# Editing a nanobody against SsgA

The target is the Streptomyces sporulation and cell division protein SsgA: MREPDSCTQVAYRMLVRLVVAEGVDRPVLLDLSYDSADPYAVSLTFHMCTDTTVRWVVGRELLLDGLEKLTGVGDVQVWPCRDPAADKVHIALCPCPKQEAVVVTAPAQTLGAFLRRTLAVVPTGSEDRHLDMDGAVHQLLSGPGESLR

The starting nanobody, numbered sequentially along its chain: QVQLVESGGGLVQAGGSLTLSCVASGRTGKIKIMGWFRQAPGKEREFVAAINSKDGSTNYADSVKGRFTISRDDAKNTVYLQMNSLKPEETAVYYCAAATIPAFLSREEFYHYWGQGTQVTVSS

All structures and binding effects here are predictions from computer-generated interfaces, not measurements.

## Tyrosine 113 to arginine

Changing tyrosine 113 to arginine in CDR3 gives a poorer predicted binder than the starting design, our baseline. The tyrosine rests against the target's Leu70, whereas the arginine candidate cannot be placed reliably. A flexible, charged side chain may suit that hydrophobic neighbor less well.

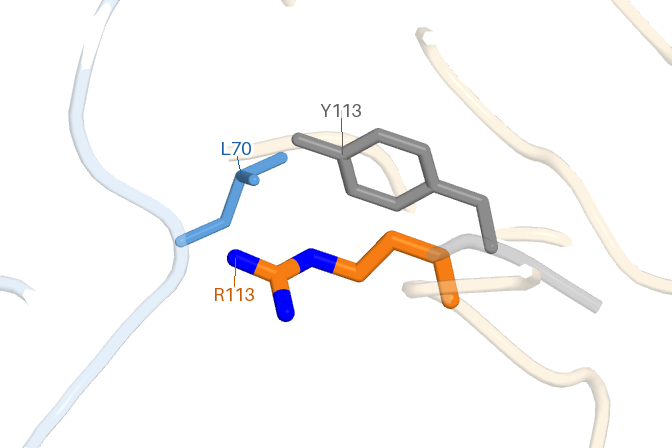
Tyrosine 113 to arginine near Leu70, with the old side chain gray, the new one orange and target residues blue. Dashes in these pictures mark polar contacts in a single prediction; the text follows the consensus of the predictions, so the two can differ.

## Lysine 54 to threonine

In CDR2, lysine 54 to threonine leaves predicted binding about the same. Neither residue touches the target consistently, which probably explains the indifference. The baseline keeps its lysine.

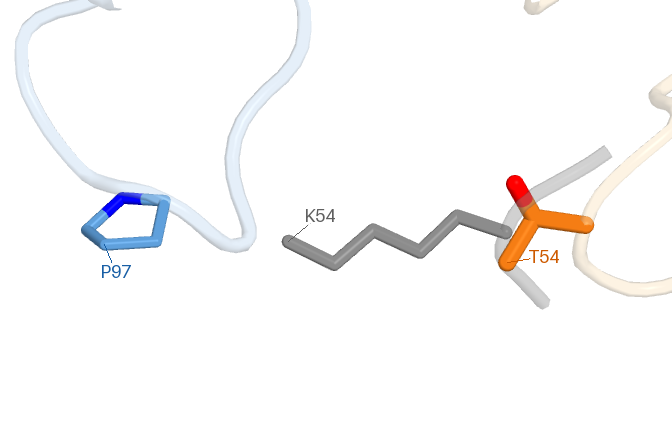
Lysine 54 to threonine, with the target's Pro97.

## Alanine 103 to lysine and tyrosine 113 to proline

Together, alanine 103 to lysine and tyrosine 113 to proline are predicted to destabilize the complex. These CDR3 residues originally meet the target's Ala101 and Leu70, respectively; afterward, the binder's position is uncertain. Lysine could crowd a small space and proline could distort the backbone. Neither is kept.

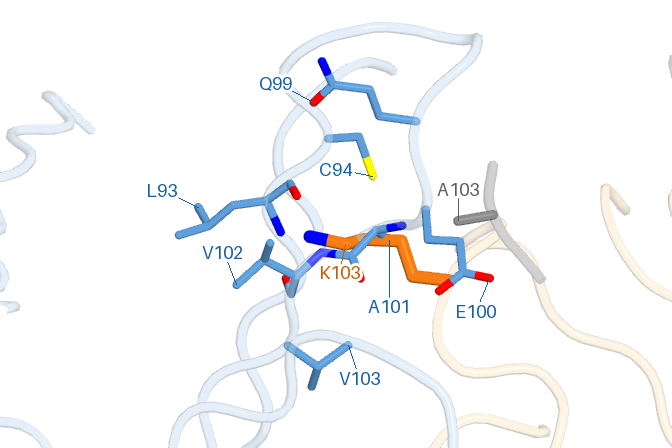
Alanine 103 to lysine, laid onto the earlier pose, beside target residues including Glu100, Ala101 and Val103.

## Lysine 30 to phenylalanine and threonine 100 to histidine

The candidate with lysine 30 to phenylalanine and threonine 100 to histidine is a poorer predicted binder and is dropped. Lys30 in CDR1 only grazes the target's Val73, while Thr100 in CDR3 hydrogen-bonds to the target's Gln77. Histidine may be too bulky there, but with paired edits and no dependable model, the cause stays open.

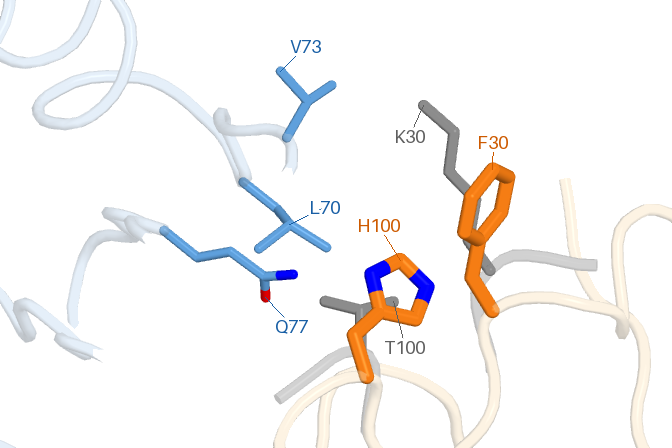
Threonine 100 to histidine and lysine 30 to phenylalanine, with the target's Leu70, Val73 and Gln77.

## Serine 106 to aspartate and arginine 107 to serine

Pairing serine 106 to aspartate with arginine 107 to serine is predicted to destabilize the complex. In the baseline's CDR3, Ser106 hydrogen-bonds to the target's Glu22, and Arg107 lies against Val19 and forms a salt bridge with Asp25. The candidate's placement is unclear, but adding negative charge and removing positive charge plausibly suits this acidic loop badly. The baseline stands.

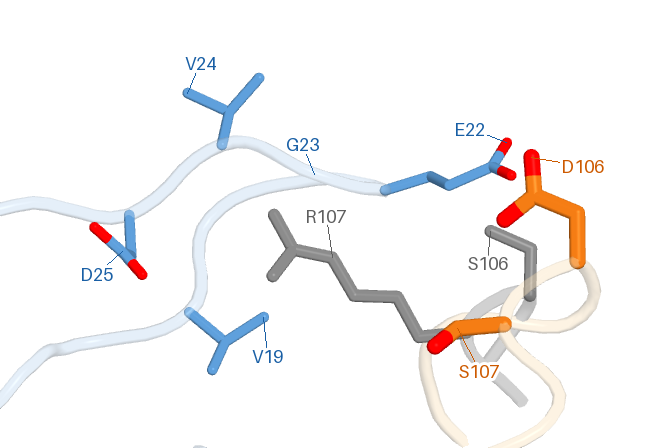
Serine 106 to aspartate and arginine 107 to serine, near the target's Val19, Glu22 and Asp25.

## Isoleucine 101 to leucine

Isoleucine 101 to leucine, in CDR3, makes a poorer predicted binder. Isoleucine nestles against the target's strand residues Trp79 and Ala92, while leucine yields no trustworthy arrangement. The two share size and hydrophobicity but branch differently, suggesting that shape matters here. Isoleucine stays.

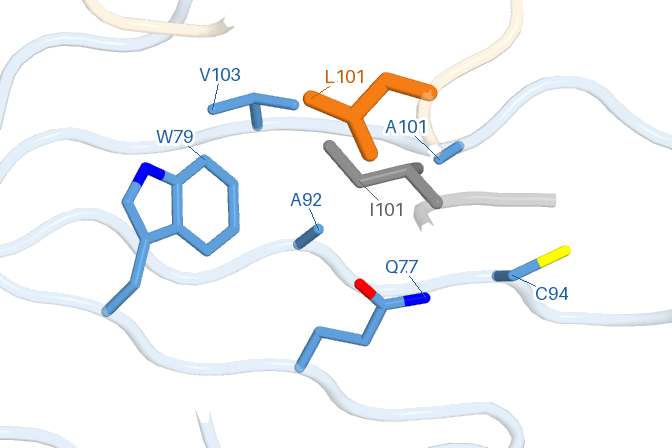
Isoleucine 101 to leucine among target residues including Trp79 and Ala92.

## Isoleucine 101 to threonine and phenylalanine 110 to asparagine

With isoleucine 101 to threonine and phenylalanine 110 to asparagine, the complex is predicted to be less stable. Ile101 normally covers the target's Trp79 and Ala92, and Phe110, also in CDR3, covers Val19, Trp79 and Val103. No clear binding mode emerges, perhaps because smaller, polar residues fill this greasy surface poorly. Both edits are discarded.

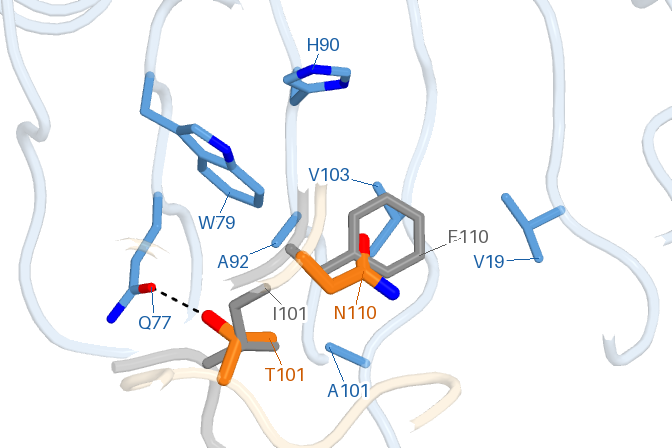
Isoleucine 101 to threonine and phenylalanine 110 to asparagine, with target residues including Val19, Trp79, Ala92 and Val103.

## Proline 102 to isoleucine

Changing proline 102 to isoleucine in CDR3 produces a better predicted binder. Proline only brushes the target's Cys94 and Gln99. Isoleucine leans on Glu100 and forms a backbone-to-backbone hydrogen bond with the target's Ala101. Proline lacks an amide hydrogen and restricts the chain, so replacing it may permit this strand-like pairing. Although the binder's Ser106 loses its backbone hydrogen bond to Glu22, this becomes the baseline.

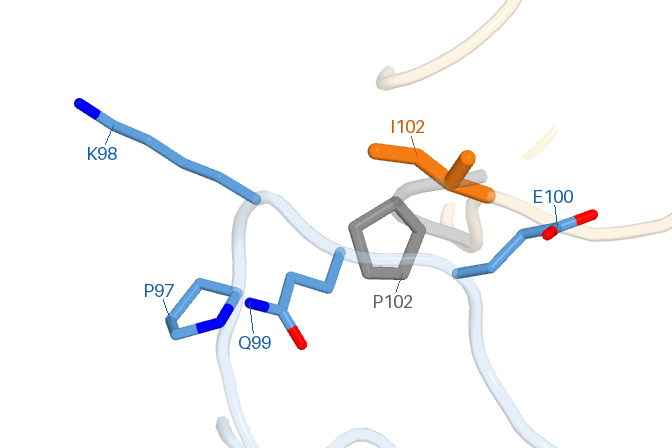
Proline 102 to isoleucine, with the old binder laid onto the new pose, beside the target's Pro97, Lys98, Gln99 and Glu100.

## Lysine 32 to isoleucine and phenylalanine 110 to glutamine

Lysine 32 to isoleucine plus phenylalanine 110 to glutamine gives a much poorer predicted binder. In the baseline, which is retained, Lys32 of CDR1 hydrogen-bonds to the backbone of the target's Pro97, and Phe110 meets Val19 and Val103. The candidate's geometry is unresolved. Losing the lysine's donor, placing a polar amide against valines, or both could be responsible.

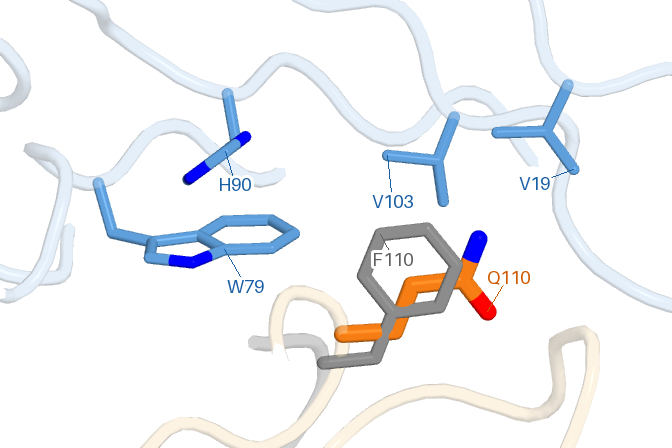
Phenylalanine 110 to glutamine, with the target's Val19, Trp79, His90 and Val103.

## Histidine 112 to aspartate

The CDR3 edit histidine 112 to aspartate is predicted to destabilize the complex severely. The histidine ring sits against the target's Leu70, and without it the binder has no well-defined position. A short carboxylate probably offers little packing and is costly to shield from water. Histidine remains.

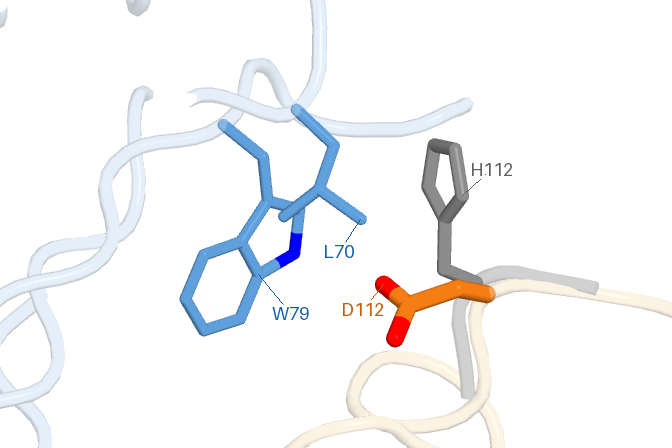
Histidine 112 to aspartate, near the target's Leu70 and Trp79.

## Threonine 100 to valine

Threonine 100 to valine is predicted to stabilize the complex. Hydrogen bonds to the target's Gln77 give way to packing against both Gln77 and Leu70. Valine keeps threonine's compact, branched shape but swaps a hydroxyl for a methyl, so nonpolar contact seems more valuable here than those bonds. Valine joins the baseline.

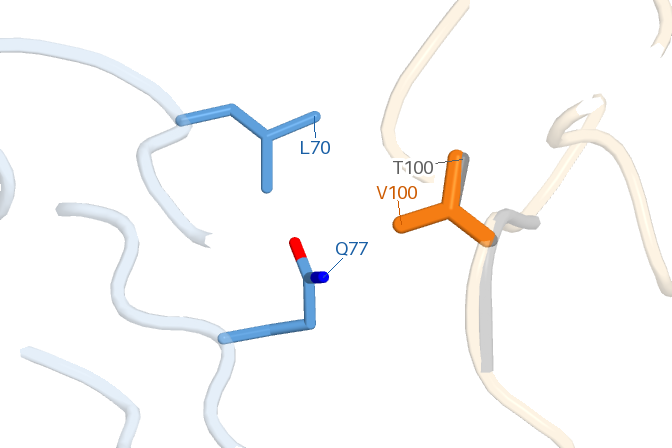
Threonine 100 to valine, beside the target's Leu70 and Gln77.

## Phenylalanine 110 to leucine

Phenylalanine 110 to leucine makes no appreciable difference to predicted binding. Phenylalanine reaches the target's Val19 and Val103, leucine only Val103. A smaller hydrophobic side chain apparently suffices, but the baseline is unchanged.

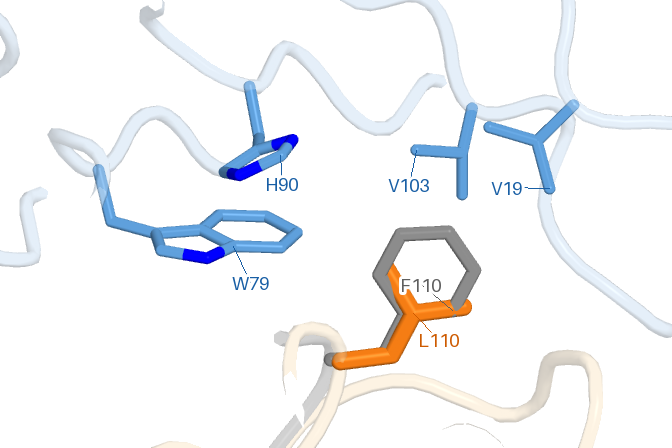
Phenylalanine 110 to leucine, with the target's Val19, Trp79, His90 and Val103.

## Serine 106 to glycine and phenylalanine 110 to leucine

Combining serine 106 to glycine with phenylalanine 110 to leucine yields a better predicted binder. Leu110 again touches the target's Val103 but not Val19. Gly106 makes no lasting contact, and the binder's residues 104, 105 and 106 all let go of Glu22. Since leucine alone is neutral, glycine appears to make the difference in this pairing. Lost contacts cannot explain the gain, though a more flexible loop might. Both edits are carried forward.

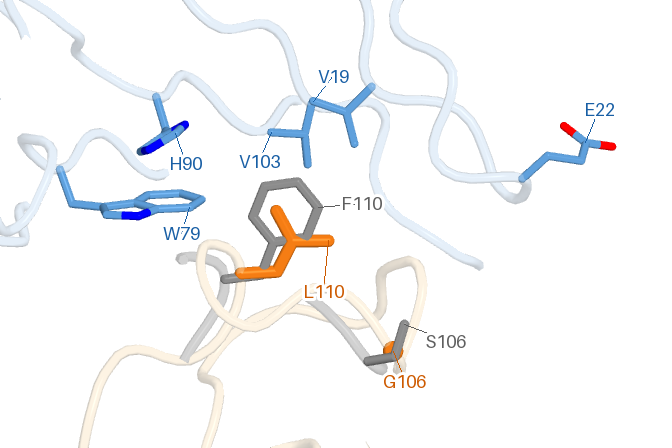
Serine 106 to glycine and phenylalanine 110 to leucine, with target residues including Val19, Glu22 and Val103.

## Alanine 99 to serine and phenylalanine 104 to methionine

Alanine 99 to serine with phenylalanine 104 to methionine, both in CDR3, is predicted to stabilize the complex. Position 99 has no persistent target contact either way. Phe104 lies against the target's Ala21, whereas Met104 hydrogen-bonds through its backbone to Glu100. That bond may help, but neither edit is tested alone. Both enter the baseline.

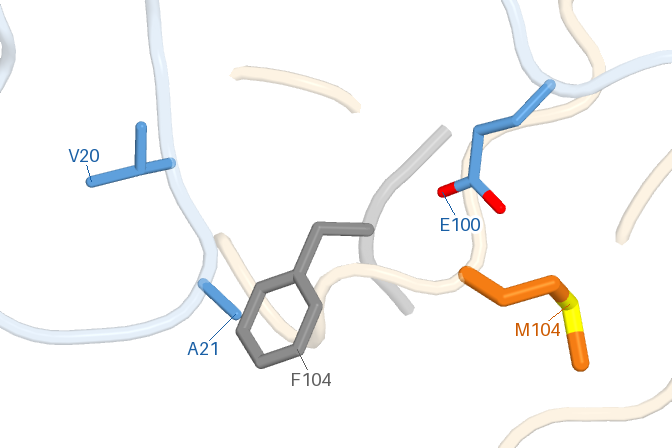
Phenylalanine 104 to methionine, with the target's Val20, Ala21 and Glu100.

## Histidine 112 to arginine and tyrosine 113 to phenylalanine

The candidate carrying histidine 112 to arginine and tyrosine 113 to phenylalanine is a far poorer predicted binder and is set aside. His112 contacts the target's Leu70 and Trp79, and Tyr113 contacts Leu70; the edited interface cannot be modelled with confidence. Charge at 112 may again be unwelcome, although losing the tyrosine hydroxyl could also matter.

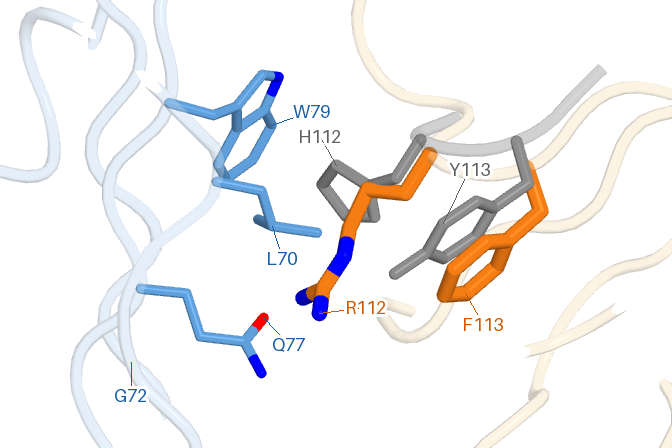
Histidine 112 to arginine and tyrosine 113 to phenylalanine, near the target's Leu70, Gly72, Gln77 and Trp79.

## The resulting design

The best design carries Ser99, Val100, Ile102, Met104, Gly106 and Leu110. It is a far better predicted binder than the start, with a confidently modelled interface.

Its sequence: QVQLVESGGGLVQAGGSLTLSCVASGRTGKIKIMGWFRQAPGKEREFVAAINSKDGSTNYADSVKGRFTISRDDAKNTVYLQMNSLKPEETAVYYCAASVIIAMLGREELYHYWGQGTQVTVSS

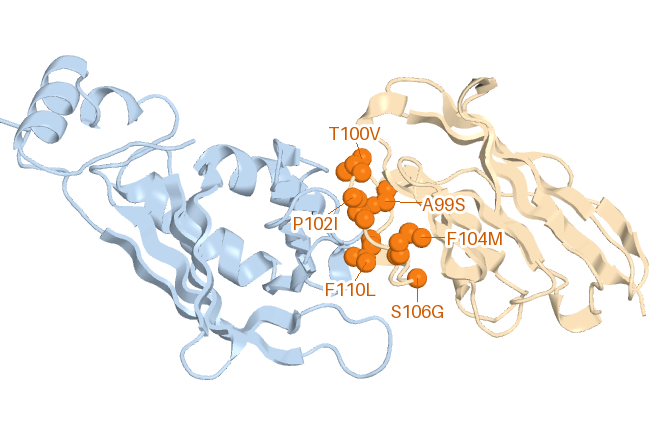
The final complex, with the target pale blue, the binder pale orange and side chains that differ from the start as orange spheres.

## What SsgA wants from a binder

The predictions favor a largely hydrophobic CDR3. They prefer compact valine at 100 against the target's Leu70 and Gln77, and isoleucine at 101 against Trp79 and Ala92. Leucine or phenylalanine suits 110, facing the target's Val103, while Leu105 covers target residues Val19 to Ala21. The rings of His112 and Tyr113 meet Leu70.

Polar contacts frame this core. The binder's Ile102 and Met104 make backbone hydrogen bonds to the target's Ala101 and Glu100, the binder's Glu109 makes one to Trp79, and Arg107 pairs with the target's Asp25. Contact with Glu22 appears dispensable, with glycine favored at 106.

The predictions argue against leucine at 101, proline at 102, aspartate at 112 and arginine at 113. More tentatively, because the evidence comes from paired edits, they discourage polar residues at 101 and 110, arginine at 112, and removing the positive charge at 107.